Designing a nanobody against a molybdenum-binding regulator

The target is a bacterial molybdenum-binding transcriptional regulator, or possibly one domain of it. The site combines two helices with neighboring strands and loops. Nothing here has been assayed: all structures and effects on binding are a model's predictions.

Target sequence: MSKASSKTAQLKPRFRITLHGEIALGPGKVDLLEAIGRTGSISAAAREIGLSYRRAWGMVDTMNQCFKSPLVARSKGGAGGGGAELTVLGQGVIDRYRTMETKALKTVQAEWKSLSKHLNTK

Starting nanobody: EVQLVESGGGLVQAGGSLRLSCAASGRTDDIASEGWFRQAPGKERTFVARIYFGGGIIYYADSVKGRFTISRDNAKNTVYLQMNSLKPEDTAIYYCAANVQISPYLVYYYWGQGTQVTVSS

The two are predicted to dock like this:
Amino acid sequence: MSKASSKTAQLKPRFRITLHGEIALGPGKVDLLEAIGRTGSISAAAREIGLSYRRAWGMVDTMNQCFKSPLVARSKGGAGGGGAELTVLGQGVIDRYRTMETKALKTVQAEWKSLSKHLNTK
Amino acid sequence: EVQLVESGGGLVQAGGSLRLSCAASGRTDDIASEGWFRQAPGKERTFVARIYFGGGIIYYADSVKGRFTISRDNAKNTVYLQMNSLKPEDTAIYYCAANVQISPYLVYYYWGQGTQVTVSS
Repeated sequence: MSKASSKTAQLKPRFRITLHGEIALGPGKVDLLEAIGRTGSISAAAREIGLSYRRAWGMVDTMNQCFKSPLVARSKGGAGGGGAELTVLGQGVIDRYRTMETKALKTVQAEWKSLSKHLNTK
Repeated sequence: EVQLVESGGGLVQAGGSLRLSCAASGRTDDIASEGWFRQAPGKERTFVARIYFGGGIIYYADSVKGRFTISRDNAKNTVYLQMNSLKPEDTAIYYCAANVQISPYLVYYYWGQGTQVTVSS
């Protein structure tokens, strides 16, 4: 899904997956996973997306508890020596989540077009 | 037990293009992703681009989006970085890195020796 830096109107799906009263995955958590994949560090990922380290760490802990295997694992040998990195499962979870967003947007395109004609884009 | 060899670096004028290659050998079946990092003089090594092998998910640093393209040739175990519209700020040693998932709890990086890219104004 393409995004413009100077936007007028956009439809953004915001799926939340819940499990046992926890939010296992949501837009903020997937953004964090992607930032970890870019940076190799929870602290650097948090800075990149505007979260505190404590908040980011808590989000990773929640995701790792909610899934059958960790989405984020400890890494060795990275740019800073040690850190955090996406597991294979973490990579797959991001892919599926982003695919869900894309498919949802395509599915509702006619309704979105109809609704957006009424938005005050000025 | 994974060896990475970068090639394709060199001197280029601003606005020009280069294509870097990273050939992987050894125990390549366990590689989960490969990527490029760069280190400018006096700076820390920073992320440039990464491709995950499972679903083809690709990430770029904001500073290179739209200018750099990462791709993979599975048959040759080679990952490429096509660098277009190069700027003097892109001058750095470019390192290829591979991530191998050792267990559900541990990922290990392997690094190449690096290839120099110099962009003159």

Numbering runs sequentially along each chain. Every candidate changes the binder in the current lead, initially the starting nanobody.

The first candidate changes tyrosine 52 to histidine in CDR2, and tyrosine 108 to glycine and tyrosine 109 to histidine in CDR3. Tyr52 and Tyr109 hydrogen-bond to target Glu85, while Tyr108 rests against target Lys76. The combination is predicted to impair binding. No reliable complex emerges, and the three effects cannot be separated.

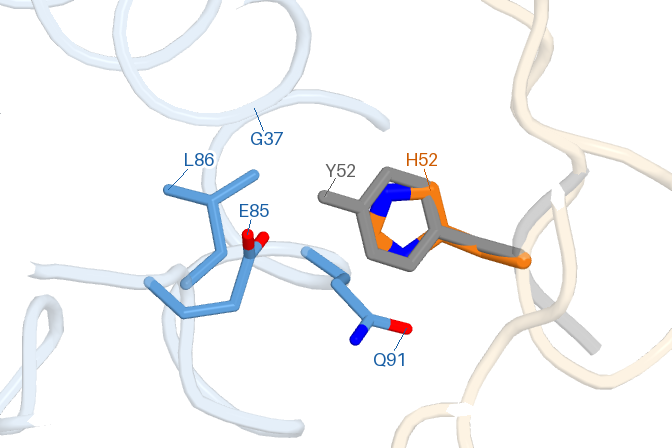
Tyrosine 52 to histidine, overlaid on the earlier pose near target Glu85, Leu86 and Gln91, with the old side chain gray, the new orange and the target blue. Dashes in these pictures mark polar contacts in a single prediction; the text follows the consensus of the predictions, so the two can differ.

The second candidate changes arginine 50 to tyrosine. In CDR2, Arg50 forms a salt bridge with target Glu85 and a hydrogen bond to the backbone of target Gly37. Predicted binding is impaired. The binder's placement is uncertain, but losing the charge pair is a plausible cause.

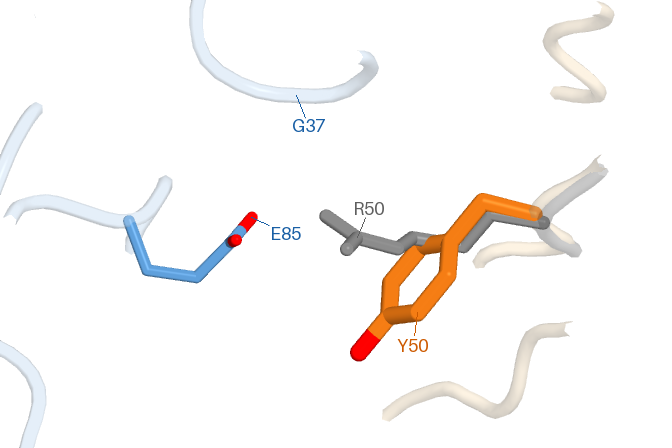
Arginine 50 to tyrosine, overlaid on the earlier pose near target Gly37 and Glu85.

Next comes alanine 32 to tryptophan in CDR1, where Ala32 only grazes target Val88 and Gln91. This is predicted to impair binding. There is no dependable structure to inspect, though the double ring may fit the space poorly.

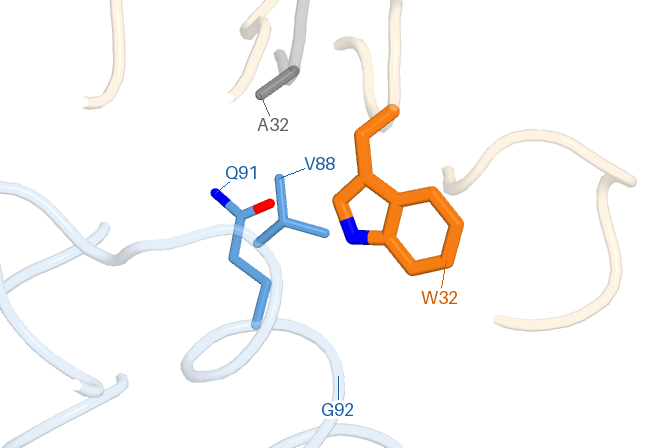
Alanine 32 to tryptophan near target Val88, Gln91 and Gly92.

Changing leucine 106 to arginine replaces a CDR3 side chain that lies against target Lys76. The model predicts impaired binding and cannot place the binder securely. A positive charge may be unwelcome so near target Lys76 and Arg74.

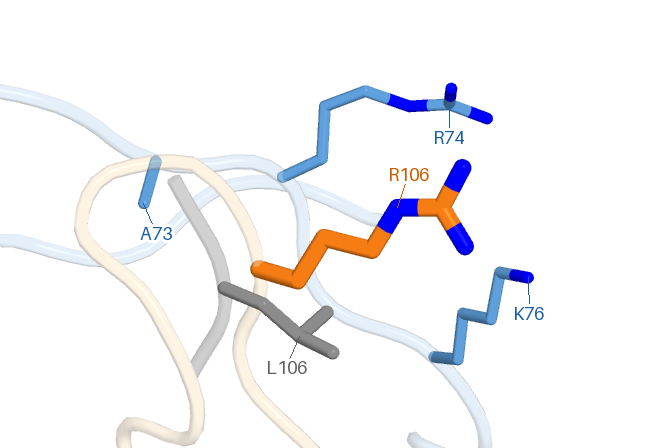
Leucine 106 to arginine near target Arg74 and Lys76.

The fifth candidate changes tyrosine 108 to glutamate, removing the ring that leans on target Lys76. Predicted binding is essentially unchanged, and the current lead stays. Glu108 only brushes the lysine, forming no salt bridge despite their opposite charges.

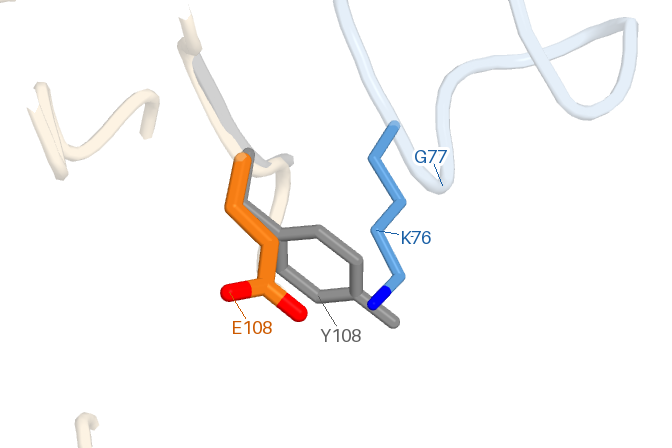
Tyrosine 108 to glutamate near target Lys76 and Gly77.

Tyrosine 108 to threonine replaces the same ring with a small polar group. The predicted effect is again neutral, and the change is not kept. Thr108 scarcely reaches target Lys76, while binder Phe37 gains contact with target Ala79. The ring at 108 therefore seems dispensable.

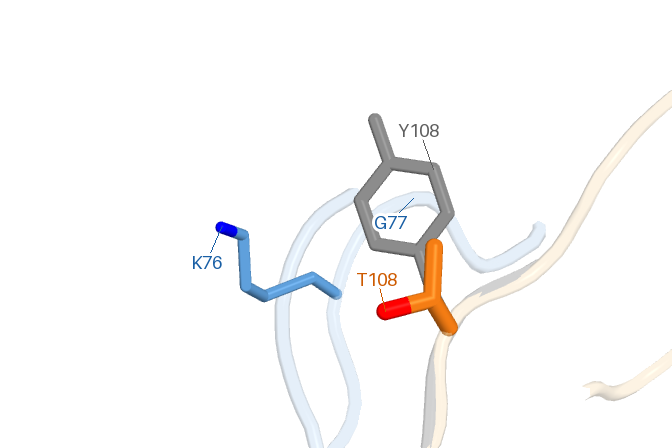
Tyrosine 108 to threonine near target Lys76 and Gly77.

The seventh candidate changes tyrosine 52 to threonine. Besides bonding to target Glu85, Tyr52 lies against target Leu86 and Gln91. The change is expected to impair binding. No trustworthy pose results, but threonine is probably too short to span these partners.

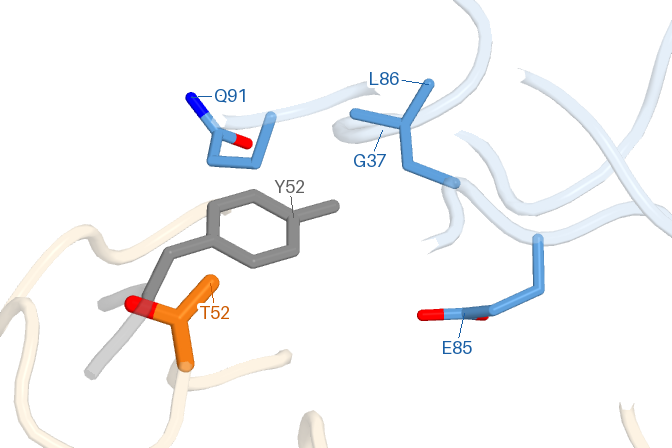
Tyrosine 52 to threonine near target Glu85, Leu86 and Gln91.

Leucine 106 to proline revisits a contact with target Lys76. It is predicted to impair binding, and the complex is left uncertain. Binder Tyr105 and Val107 normally pair with the target's backbone, and a rigid proline between them could distort that pairing.

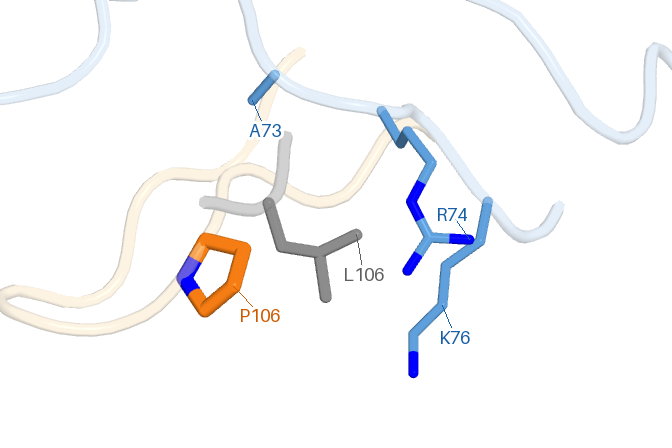
Leucine 106 to proline near target Arg74 and Lys76.

The ninth candidate changes tyrosine 109 to tryptophan. Tyr109 covers target Ser75, Gly77 and Gly78, hydrogen-bonds to Glu85, and pairs its backbone with that of Lys76. The change is predicted to improve binding, and this candidate becomes the current lead. Trp109 keeps the backbone bond and both glycine contacts but gives up the bond to Glu85. Glycines leave the backbone exposed, and a broader ring probably covers that surface better.

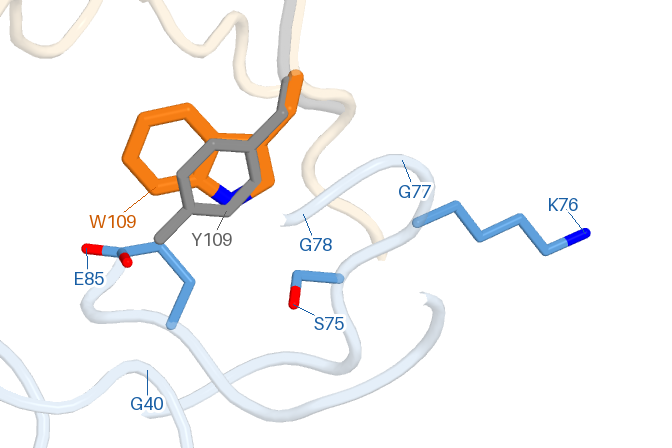
Tyrosine 109 to tryptophan near target Gly77, Gly78 and Glu85.

With Trp109 in place, alanine 32 to tyrosine enlarges the side chain that hardly reaches target Val88 and Gln91. Predicted binding improves greatly, and the change is kept. Tyr32 lies against Val88 and hydrogen-bonds to the backbone of target Leu86. Binder Arg45, Arg50 and Tyr52 gain contact with target Ala79, Arg38 and Gly37, respectively, while binder Ile57 leaves target Ile94. Tyrosine seems to fill the gap while offering a well-placed hydroxyl, which tryptophan lacks.

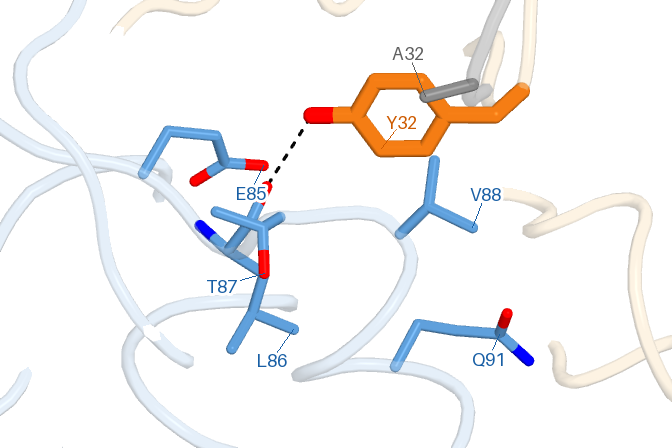
Alanine 32 to tyrosine near target Leu86 and Val88.

The eleventh candidate changes arginine 50 to glutamate, tyrosine 105 to aspartate and valine 107 to isoleucine. Arg50 pairs with target Glu85. In CDR3, Tyr105 touches target Pro70, Val107 touches target Ser75 and Glu85, and both bond to the target's backbone. Together the changes are predicted to impair binding severely, and no credible pose remains. Repulsion between binder Glu50 and target Glu85 is a reasonable suspect, although this candidate does not isolate it.

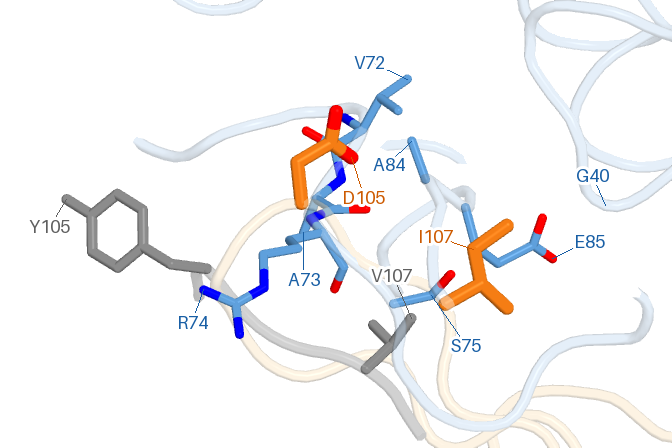
Valine 107 to isoleucine and tyrosine 105 to aspartate, overlaid on the earlier pose near target Arg74, Ser75 and Glu85.

Leucine 106 to aspartate places an acid where the current lead touches target Arg74 and Lys76. The prediction is impaired binding, even though Asp106 forms a salt bridge with Arg74. That bridge may not repay the lost packing and the cost of stripping water from the charges. Since arginine and proline also fare worse, leucine's nonpolar shape appears to matter.

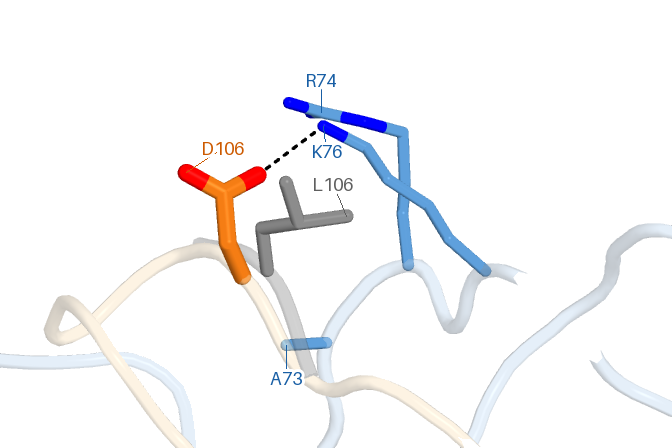
Leucine 106 to aspartate near target Arg74 and Lys76.

The thirteenth candidate changes isoleucine 57 to asparagine, proline 104 to glutamate and tyrosine 105 to phenylalanine. In CDR2, Ile57 now meets target Gln91 and Asp95. In CDR3, Pro104 skims the surface around target Ser69 and Pro70, and Tyr105 rests on Pro70. The set is predicted to impair binding. Asn57 makes only faint contact, Glu104 hydrogen-bonds to Ser69, and Phe105 preserves the tyrosine's contacts. Binder Arg50 and Tyr59 lose packing against target Arg38 and Gly37, respectively. Looser packing or the loss of proline's rigidity could be responsible.

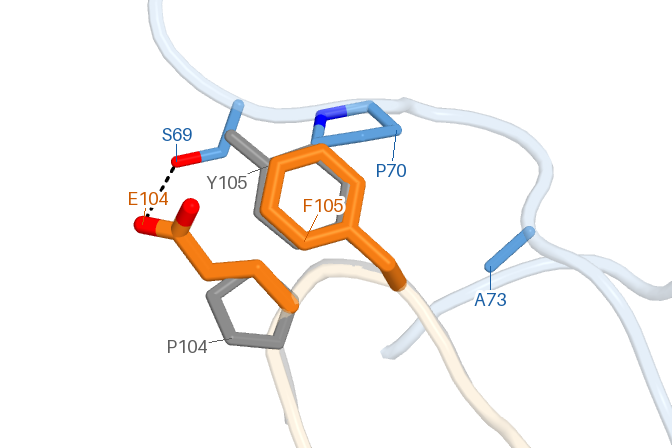
Proline 104 to glutamate and tyrosine 105 to phenylalanine near target Ser69 and Pro70.

Tyrosine 52 to isoleucine replaces a residue that now hydrogen-bonds to target Gly37 and Glu85 while touching Leu86 and Gln91. This is expected to impair binding. Ile52 retains only the Gln91 contact, and binder Ile57 and Val107 also lose some packing. As with threonine, the likely shortcoming is reach.

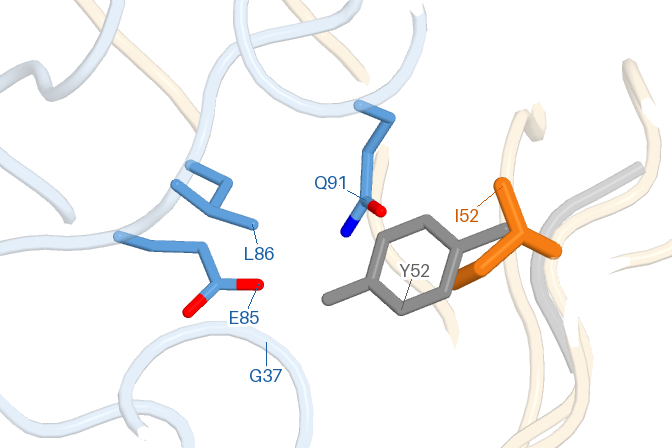
Tyrosine 52 to isoleucine near target Gly37, Glu85 and Gln91.

The fifteenth candidate changes arginine 50 to histidine, at the contact with target Gly37, Arg38 and Glu85. Predicted binding is greatly impaired. His50 still bonds to the Gly37 backbone, but the salt bridge disappears. Binder Tyr52 also loses its bond to Gly37, and Trp109 its contact with target Gly40. Arginine's length and charge appear to support several interactions at once.

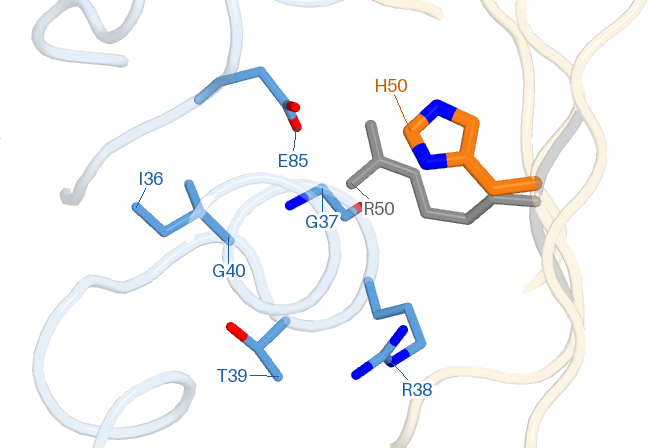
Arginine 50 to histidine near target Gly37, Arg38 and Glu85.

Another candidate changes tyrosine 32 to tryptophan, glycine 54 to arginine and tryptophan 109 to isoleucine. Tyr32 bonds to target Leu86, the Gly54 backbone in CDR2 bonds to target Gln91, and Trp109 covers target Gly40, Gly77, Gly78 and Glu85. The model predicts severely impaired binding, with no convincing arrangement of the chains. Replacing two favorable rings is a likely cause, though Arg54 may contribute.

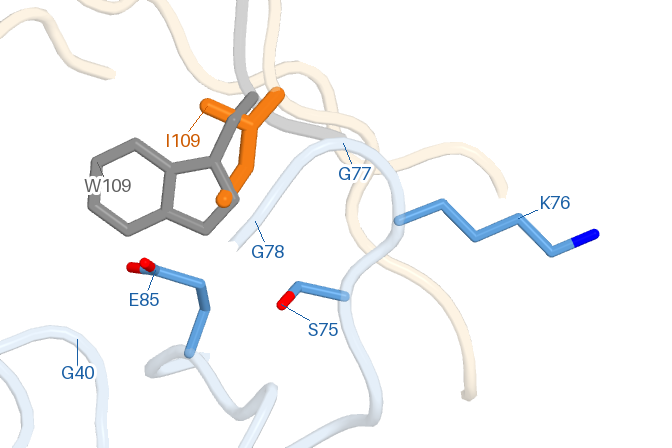
Tryptophan 109 to isoleucine near target Gly40, Gly77 and Gly78.

The seventeenth candidate changes isoleucine 57 to threonine, tyrosine 105 to aspartate and valine 107 to isoleucine. Ile57 touches target Gln91 and Asp95, Tyr105 touches target Pro70, and Val107 touches target Ser75 and Glu85. The combination is predicted to improve binding and becomes the current lead. Thr57 keeps the Gln91 contact and hydrogen-bonds to Asp95. Ile107 preserves its backbone bonds and additionally reaches target Thr87, whereas Asp105 loses the backbone bond to target Arg74 and nearly leaves the interface. Binder Tyr32 and Phe37 gain contact with target Thr87 and Thr39, respectively.

The gains at 57 and 107 may outweigh the lost contacts at 105, but none of these changes is tested alone. Because Asp105 and Ile107 also occur in the eleventh candidate, Glu50 becomes the likelier cause of that setback.

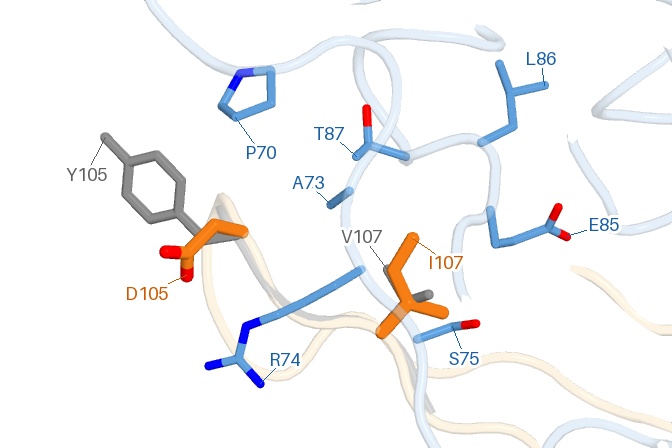
Valine 107 to isoleucine and tyrosine 105 to aspartate near target Pro70, Arg74 and Thr87.

The best design carries Tyr32, Thr57, Asp105, Ile107 and Trp109, and its predicted binding is greatly improved over the start.

Final nanobody: EVQLVESGGGLVQAGGSLRLSCAASGRTDDIYSEGWFRQAPGKERTFVARIYFGGGTIYYADSVKGRFTISRDNAKNTVYLQMNSLKPEDTAIYYCAANVQISPDLIYWYWGQGTQVTVSS

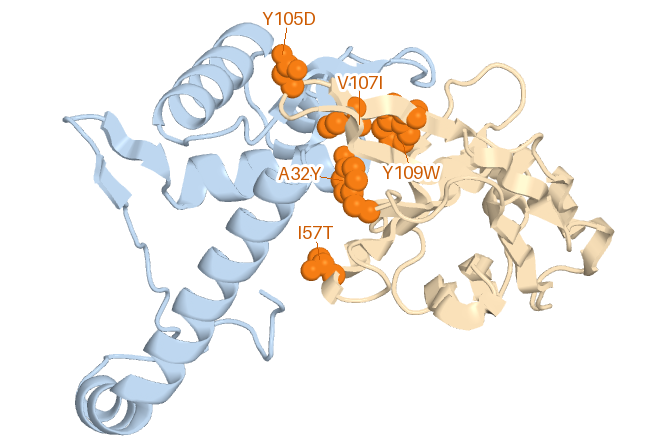
The final complex, with the target pale blue, the binder pale orange and the changed side chains as orange spheres.

Against this target, the predictions favor a binder with a long, positive Arg50 to pair with target Glu85, and tyrosines at 32 and 52 that combine ring packing with hydrogen bonds to the target's backbone. They favor a CDR3 that pairs backbone to backbone with target Arg74 and Lys76, carrying leucine at 106, a branched nonpolar residue at 107 and a broad tryptophan at 109 over the target's glycines. Threonine appears to suit binder position 57 beside target Asp95, while 105 and 108 can do without their rings. The predictions argue against removing the positive charge at 50, shortening 52, placing tryptophan at 32, or putting a charge or proline at 106.